Q: The target is the divalent-cation tolerance protein CutA from Pseudomonadota: MAVLIVFSTFPDTASARKAAGRLVEEGAAACASILPGVSSIYRWQGKIEESSEVLLMIKTTQDAYTRLESSLMGCHPYELPEILAVRTEAGLPGYLEWVAEATAHNNK

The starting minibinder is: NEFAWLAGYSPDQQRRIIIMLEINHIMRKQAKVKREMEKASGEEREKLAAEYAELEREVEALRALLQ

Here is the predicted structure of the unmutated complex.
């Protein structure tokens, strides 16, 4: 099963931590790393904006992705949140296997 | 037109997407105010708390439009 890294940005650490805890507790993610200190630069209504955000880096599988996305949509503070998945090209086999086991349906 | 890229959506869908993006933007500003408030005290903190509350009201009003 393919391991995915999923990125999602949050307005603050508290909301990111709550989401990370939920995803891991539900078995939708094997691990969610919380990266504070992110600056997001974007255009809005003709102006360039810059905001401090928190990045959540989530390790999951293709099989668990829909469950992960649904859980994030249920707790994410943004109305149209950034949720972007990247397929891993390679990884340490034992780690990849651990991610698959941690997110398997029948172990919830 | 800043939102010309939405032309393929129905008018209702266009409006909803714009509202959702506005809410995201306001929440980013609200998060900044909250961080400043956590470092402030006295009158500065009270002023920031009022700003936070105003931004919260704006978010709530916009969310009501998505119902």
């Amino acid at each position: 099963m393919a391991v995915l890294i999923v990125f999602s940005t949050f307005p603050d650490t508290a909301s990111a931590r709550k989401a990370a805890g939920r995803l891991v507790e539900e078995g939708a993610a094997a691990c969610a790393s919380i990266l504070p200190g992110v600056s997001s630069i974007y255009r809005w209504q003709g102006k360039i904006e810059e905001s401090s955000e928190v990045l959540l880096m989530i390790k999951t599988t293709q099989d668990a992705y829909t469950r992960l996305e649904s859980s994030l949509m249920g707790c994410h503070p943004y109305e149209l949140p950034e949720i972007l998945a990247v397929r891993t090209e390679a990884g340490l086999p034992g780690y990849l296997e651990w991610v698959a086991e941690a997110t398997a349906h029948n172990n919830k | 037109n800043e939102f010309a890229w939405l032309a393929g959506y129905s008018p209702d869908q266009q409006r909803r997407i714009i509202i959702m993006l506005e809410i995201n933007h306001i929440m980013r500003k609200q998060a900044k105010v909250k961080r400043e408030m956590e470092k402030a005290s006295g009158e500065e903190r009270e002023k920031l708390a009022a700003e936070y509350a105003e931004l919260e009201r704006e978010v709530e009003a916009l969310r009501a439009l998505l119902q």

A: All structures and binding effects discussed here are computed predictions, not measurements.

Q: Binder M27, in the first helix, rests against target P77 and Y78. What does M27I do?

A: It ranks better and becomes the running best. I27 keeps target Y78 and trades P77 for P11, so its branched shape may suit this patch.

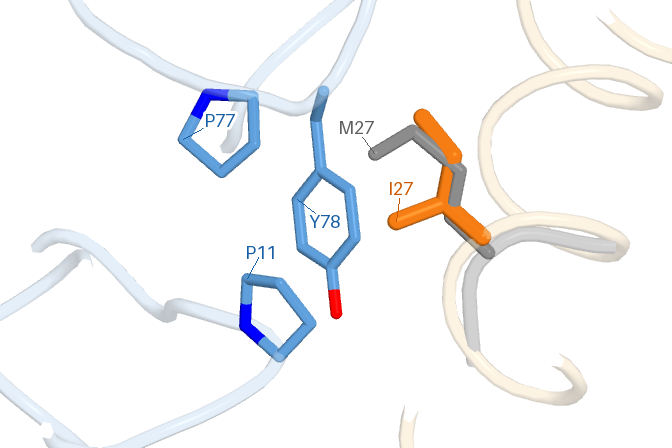
M27I beside target P11, P77 and Y78, with the old side chain gray, the new one orange and target residues blue. Here and below, any dashes link polar atoms that lie close in one sampled model; only those that persist from model to model count as bonds in the text.

Q: In the same helix, I17 grazes target L80 and I23 touches target E79. What about I17V with I23K?

A: The pair ranks worse and is dropped. V17 has no lasting contact, and K23 forms a salt bridge with target E79. Binder R63 loses its own bridge to E79, and binder E22 its hydrogen bond to target Q45. Lysine may compete with R63, though either substitution could be responsible.

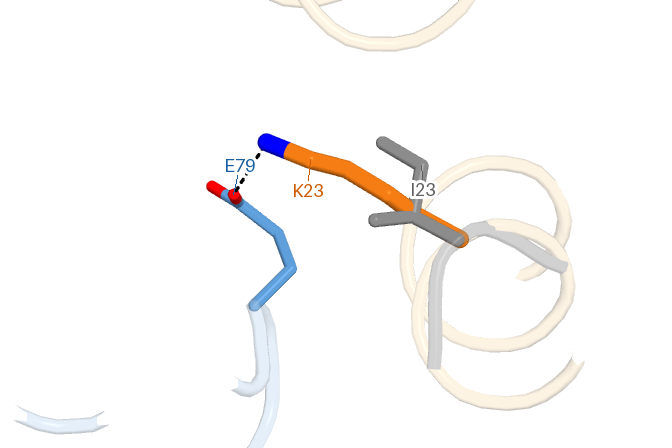
I23K beside target E79.

Q: Binder I18 brushes target W44, while L66, in the second helix, meets target E79. How do I18V and L66F fare together?

A: They rank about level with the running best, so neither is kept. Each new side chain touches the same partner as before.

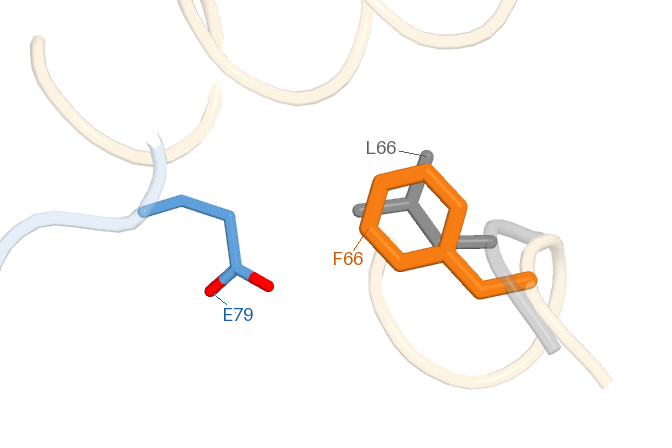
L66F beside target E79.

Q: Binder N24, in the first helix, lies against target Y78 and hydrogen-bonds to the backbone of E79 and L80. And N24D?

A: This variant is predicted to bind better and is carried forward. D24 keeps those contacts and also packs against target E79, while binder R28 gains a hydrogen bond to target Y78. The carboxylate may accept backbone hydrogen bonds more strongly and help position R28.

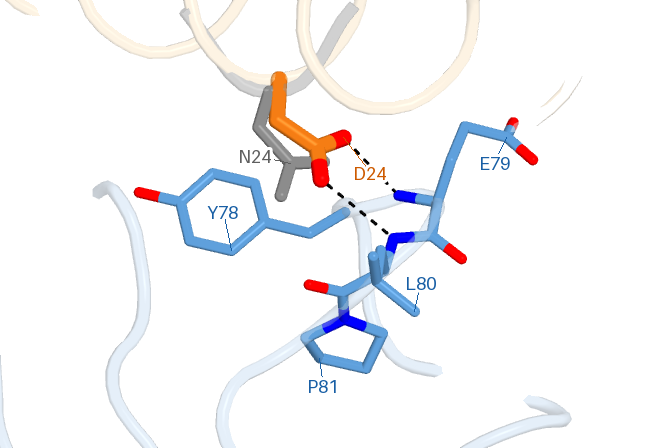
N24D with target Y78, E79, L80 and P81.

Q: Binder Q13, early in that helix, has no stable target contact. What happens with Q13M?

A: The ranking hardly moves, and Q13 stays. Methionine finds no steady partner either.

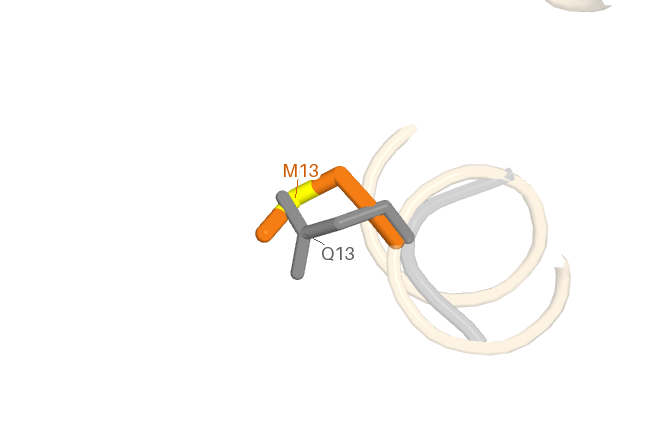
Q13M, with no target residue near enough to draw.

Q: Binder M20 touches target E79, and D24 holds the target's Y78 to L80 loop. What comes of M20E with D24L?

A: The variant scores far below the running best and is discarded. It cannot be placed confidently on the target, so its contacts are unknown. Glutamate might repel target E79, and leucine's side chain cannot hydrogen-bond, but their effects are not separable here.

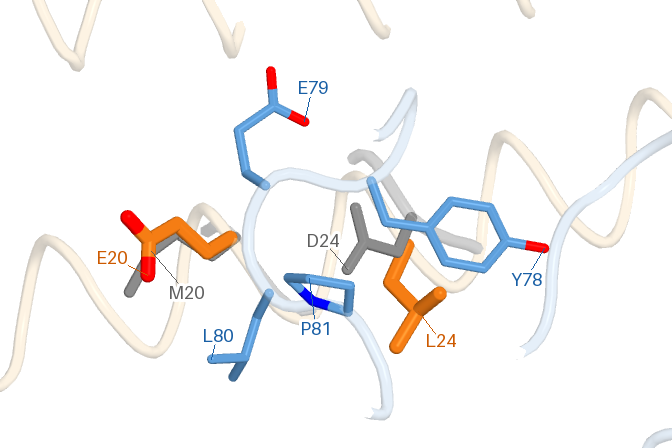
M20E and D24L with target Y78, E79, L80 and P81.

Q: Binder E22 contacts target W44 and hydrogen-bonds to Q45. Suppose E22M comes with D24N, restoring asparagine against that loop?

A: That is a poorer predicted binder, so the running best stands. M22 keeps target W44 but lacks the Q45 bond. N24 retains the backbone bonds, but the packing against target E79 and binder R28's bond to target Y78 disappear. Undoing the earlier gain probably contributes.

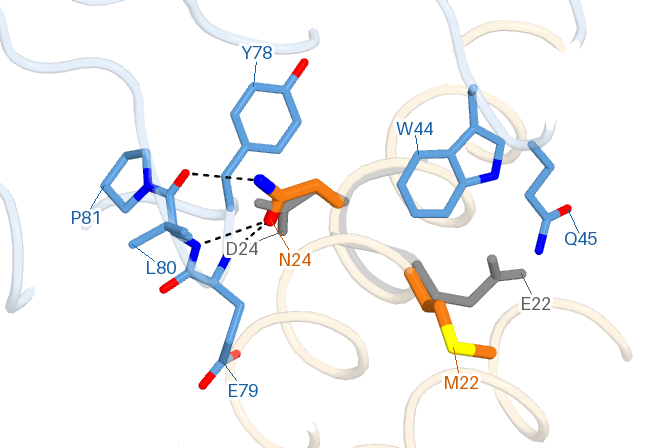
E22M and D24N with target W44, Q45 and Y78 to P81.

Q: Binder E58, in the second helix, has no regular partner on the target. Does E58Q matter?

A: It scores about the same and is not adopted. Q58 also stays off the interface. Binder H25 loses a hydrogen bond to target Y42, for no evident reason.

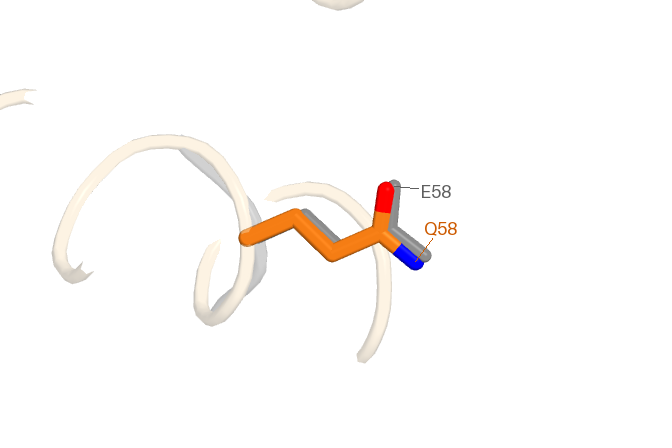
E58Q, with no target residue close enough to show.

Q: F3, in the binder's opening loop, leans on target W44. How does F3W do?

A: It ranks much the same, and F3 remains. Tryptophan also meets target W44, suggesting that either ring serves. Binder H25's bond to target Y42 again drops out at no apparent cost.

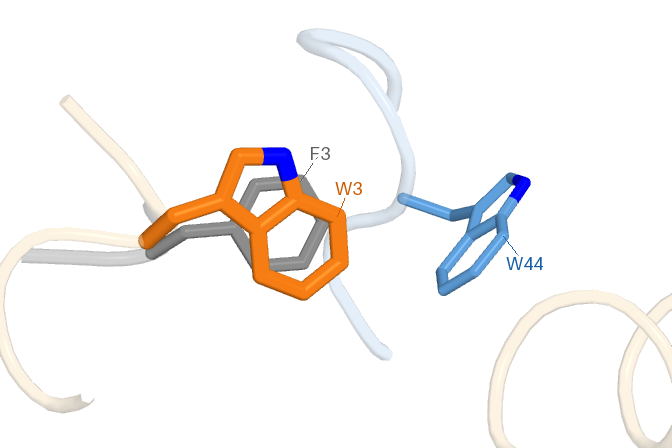
F3W beside target W44.

Q: What about M20V alone, where the binder's methionine lies against target E79?

A: It is predicted to bind worse and is set aside. V20 touches target E79 and L80, but binder L21 loses L80 and binder R63 loses its hydrogen bond to the target's P77 backbone. The short, branched side chain may shift how the helices sit.

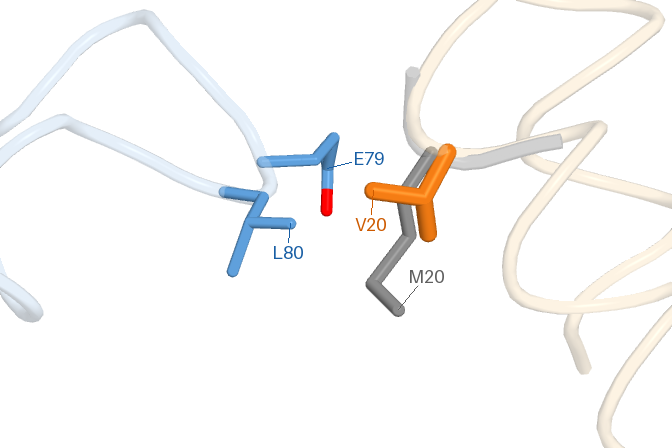
M20V with target E79 and L80.

Q: Binder D24 bonds to the backbone of target E79 and L80. What does D24E do?

A: It ranks worse, so aspartate stays. E24 still touches target Y78 but loses the backbone bonds and approaches the negative charge of target E53. Binder R28's bond to Y78 also goes. The side chain seems too long for this site.

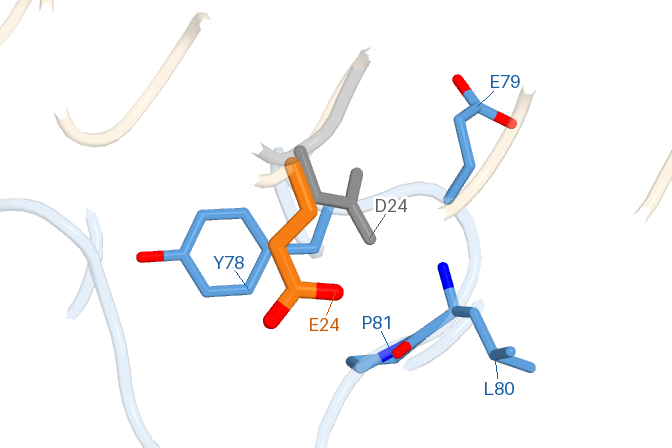
D24E with target Y78, E79, L80 and P81.

Q: Binder H25, in the first helix, hydrogen-bonds to target Y42 and contacts W44 and E49. And H25N?

A: Predicted binding is essentially unchanged, and H25 is retained. Asparagine preserves the contacts with target Y42 and W44, so the missing one with E49 looks dispensable.

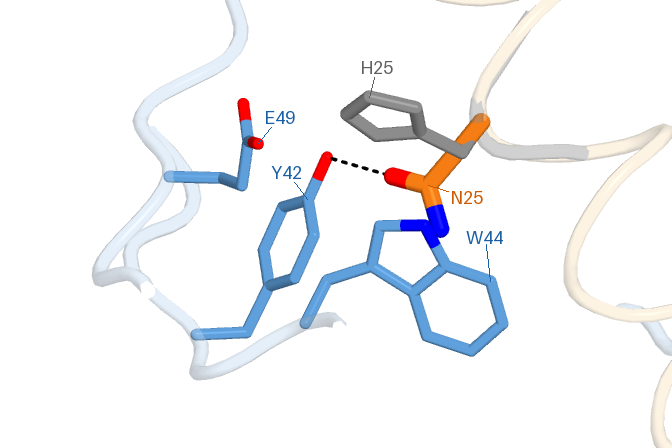
H25N with target Y42, W44 and E49.

Q: Binder E2 lies along target R43, W44 and Q45, bonding to the Q45 and G46 backbone. Binder R28 touches target Y42, S51 and Y78, bonds to Y78 and salt-bridges E53. What follows from E2Q with R28Q?

A: The pair scores below the running best and is dropped. Q2 keeps only the bond to target Q45. Q28 hydrogen-bonds to target Y42, S51, E53 and Y78, but the salt bridge is gone. Neutral bonds may not replace it, though the losses at position 2 could matter too.

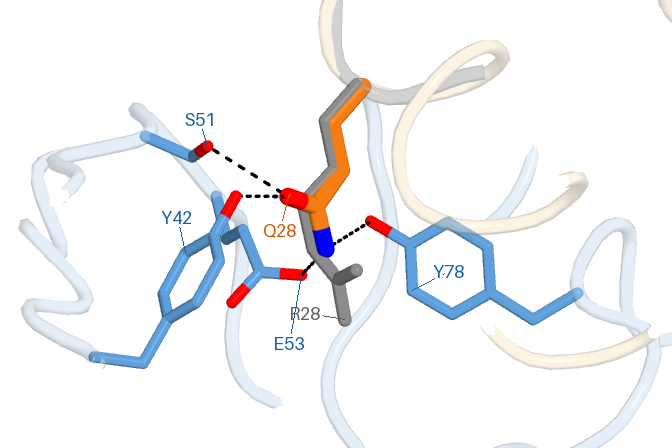
R28Q with target Y42, S51, E53 and Y78.

Q: How about D24I, replacing the binder aspartate that touches target Y78 and E79 and bonds to the loop's backbone?

A: It makes a poorer predicted binder and is not kept. I24 rests on target Y78 and L80 without the backbone bonds, and binder R28 loses Y78. Extra packing from binder M20 and R63 apparently cannot compensate.

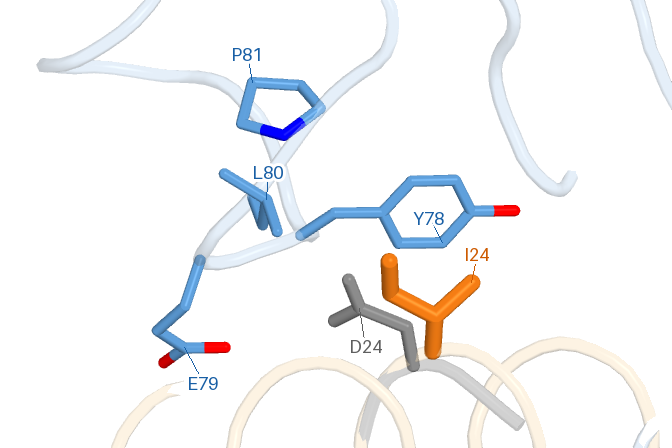
D24I with target Y78, E79, L80 and P81.

Q: Binder L21 spans target W44 and L80, and binder E22 meets target W44 and Q45. What of L21V with E22Y?

A: They rank about level with the running best, which stays. V21 reaches only target W44, while Y22 preserves glutamate's contacts. Binder E2 loses its bond to target G46, and binder H25 loses target Y42 and E49. The contacts do not explain why these losses cost so little.

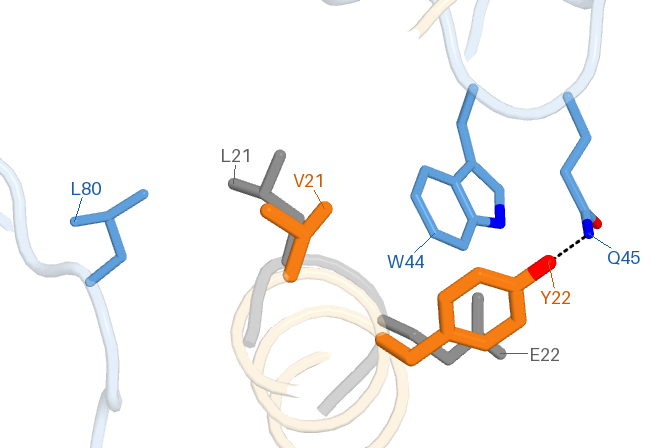
L21V and E22Y with target W44, Q45 and L80.

Q: Binder I23 sits against target E79. What happens with I23E?

A: It ranks far worse and is discarded. E23 puts a negative charge beside target E79, and binder R63 loses both its salt bridge there and its bond to the target's P77 backbone. Charge repulsion is the likely cause.

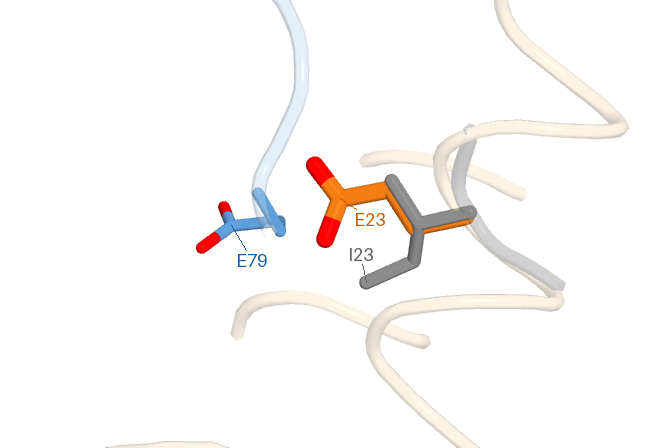
I23E beside target E79.

Q: In the binder's first helix, I17 only skims target L80, and I19 has no steady contact. How does I17Y with I19T fare?

A: It is a better predicted binder and becomes the running best. Y17 settles against target L80, as does binder M20, while binder E2 stops packing against target Q45. T19 stays off the interface. Fuller coverage of L80 is a plausible reason, although neither substitution appears alone.

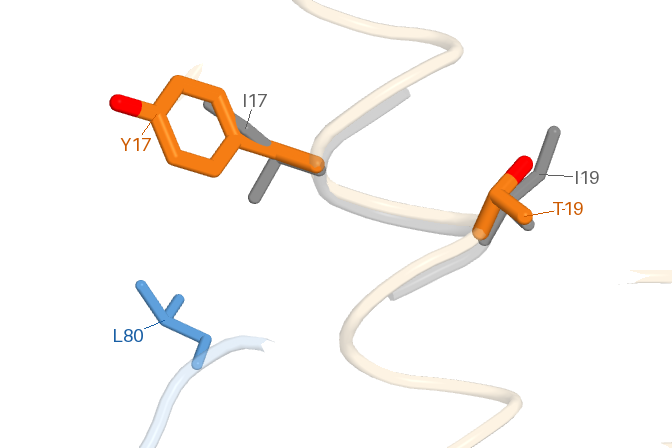
I17Y and I19T with target L80.

Q: Which design is best overall?

A: The one carrying I17Y, I19T, N24D and M27I, which ranks far better than the start and has a confidently predicted interface: NEFAWLAGYSPDQQRRYITMLEIDHIIRKQAKVKREMEKASGEEREKLAAEYAELEREVEALRALLQ

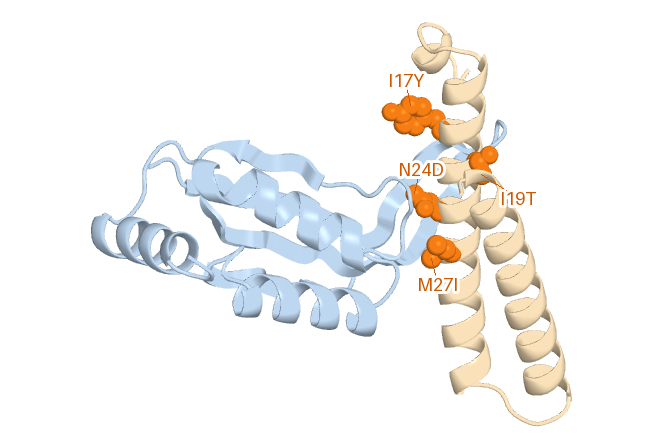
The final complex, with the target pale blue, the binder pale orange and side chains that differ from the start as orange spheres.

Q: What does this target want from a binder?

A: The predictions favor a close fit to the target's P77 to L80 loop. At binder position 24 they prefer aspartate, a short acceptor for backbone hydrogen bonds, over asparagine, glutamate or isoleucine. Around it they favor nonpolar packing from binder M20, I23 and I27, and probably an aromatic ring at 17. Binder R28 and R63 supply positive partners for target E53 and E79.

Binder positions 2, 3, 21, 22 and 25 surround target W44, a seemingly more forgiving patch that accepts either tested ring at 3 and histidine or asparagine at 25. The predictions disfavor a negative charge at binder position 23, valine at 20, and changes that cost D24 its backbone bonds or pull R63 from the target loop.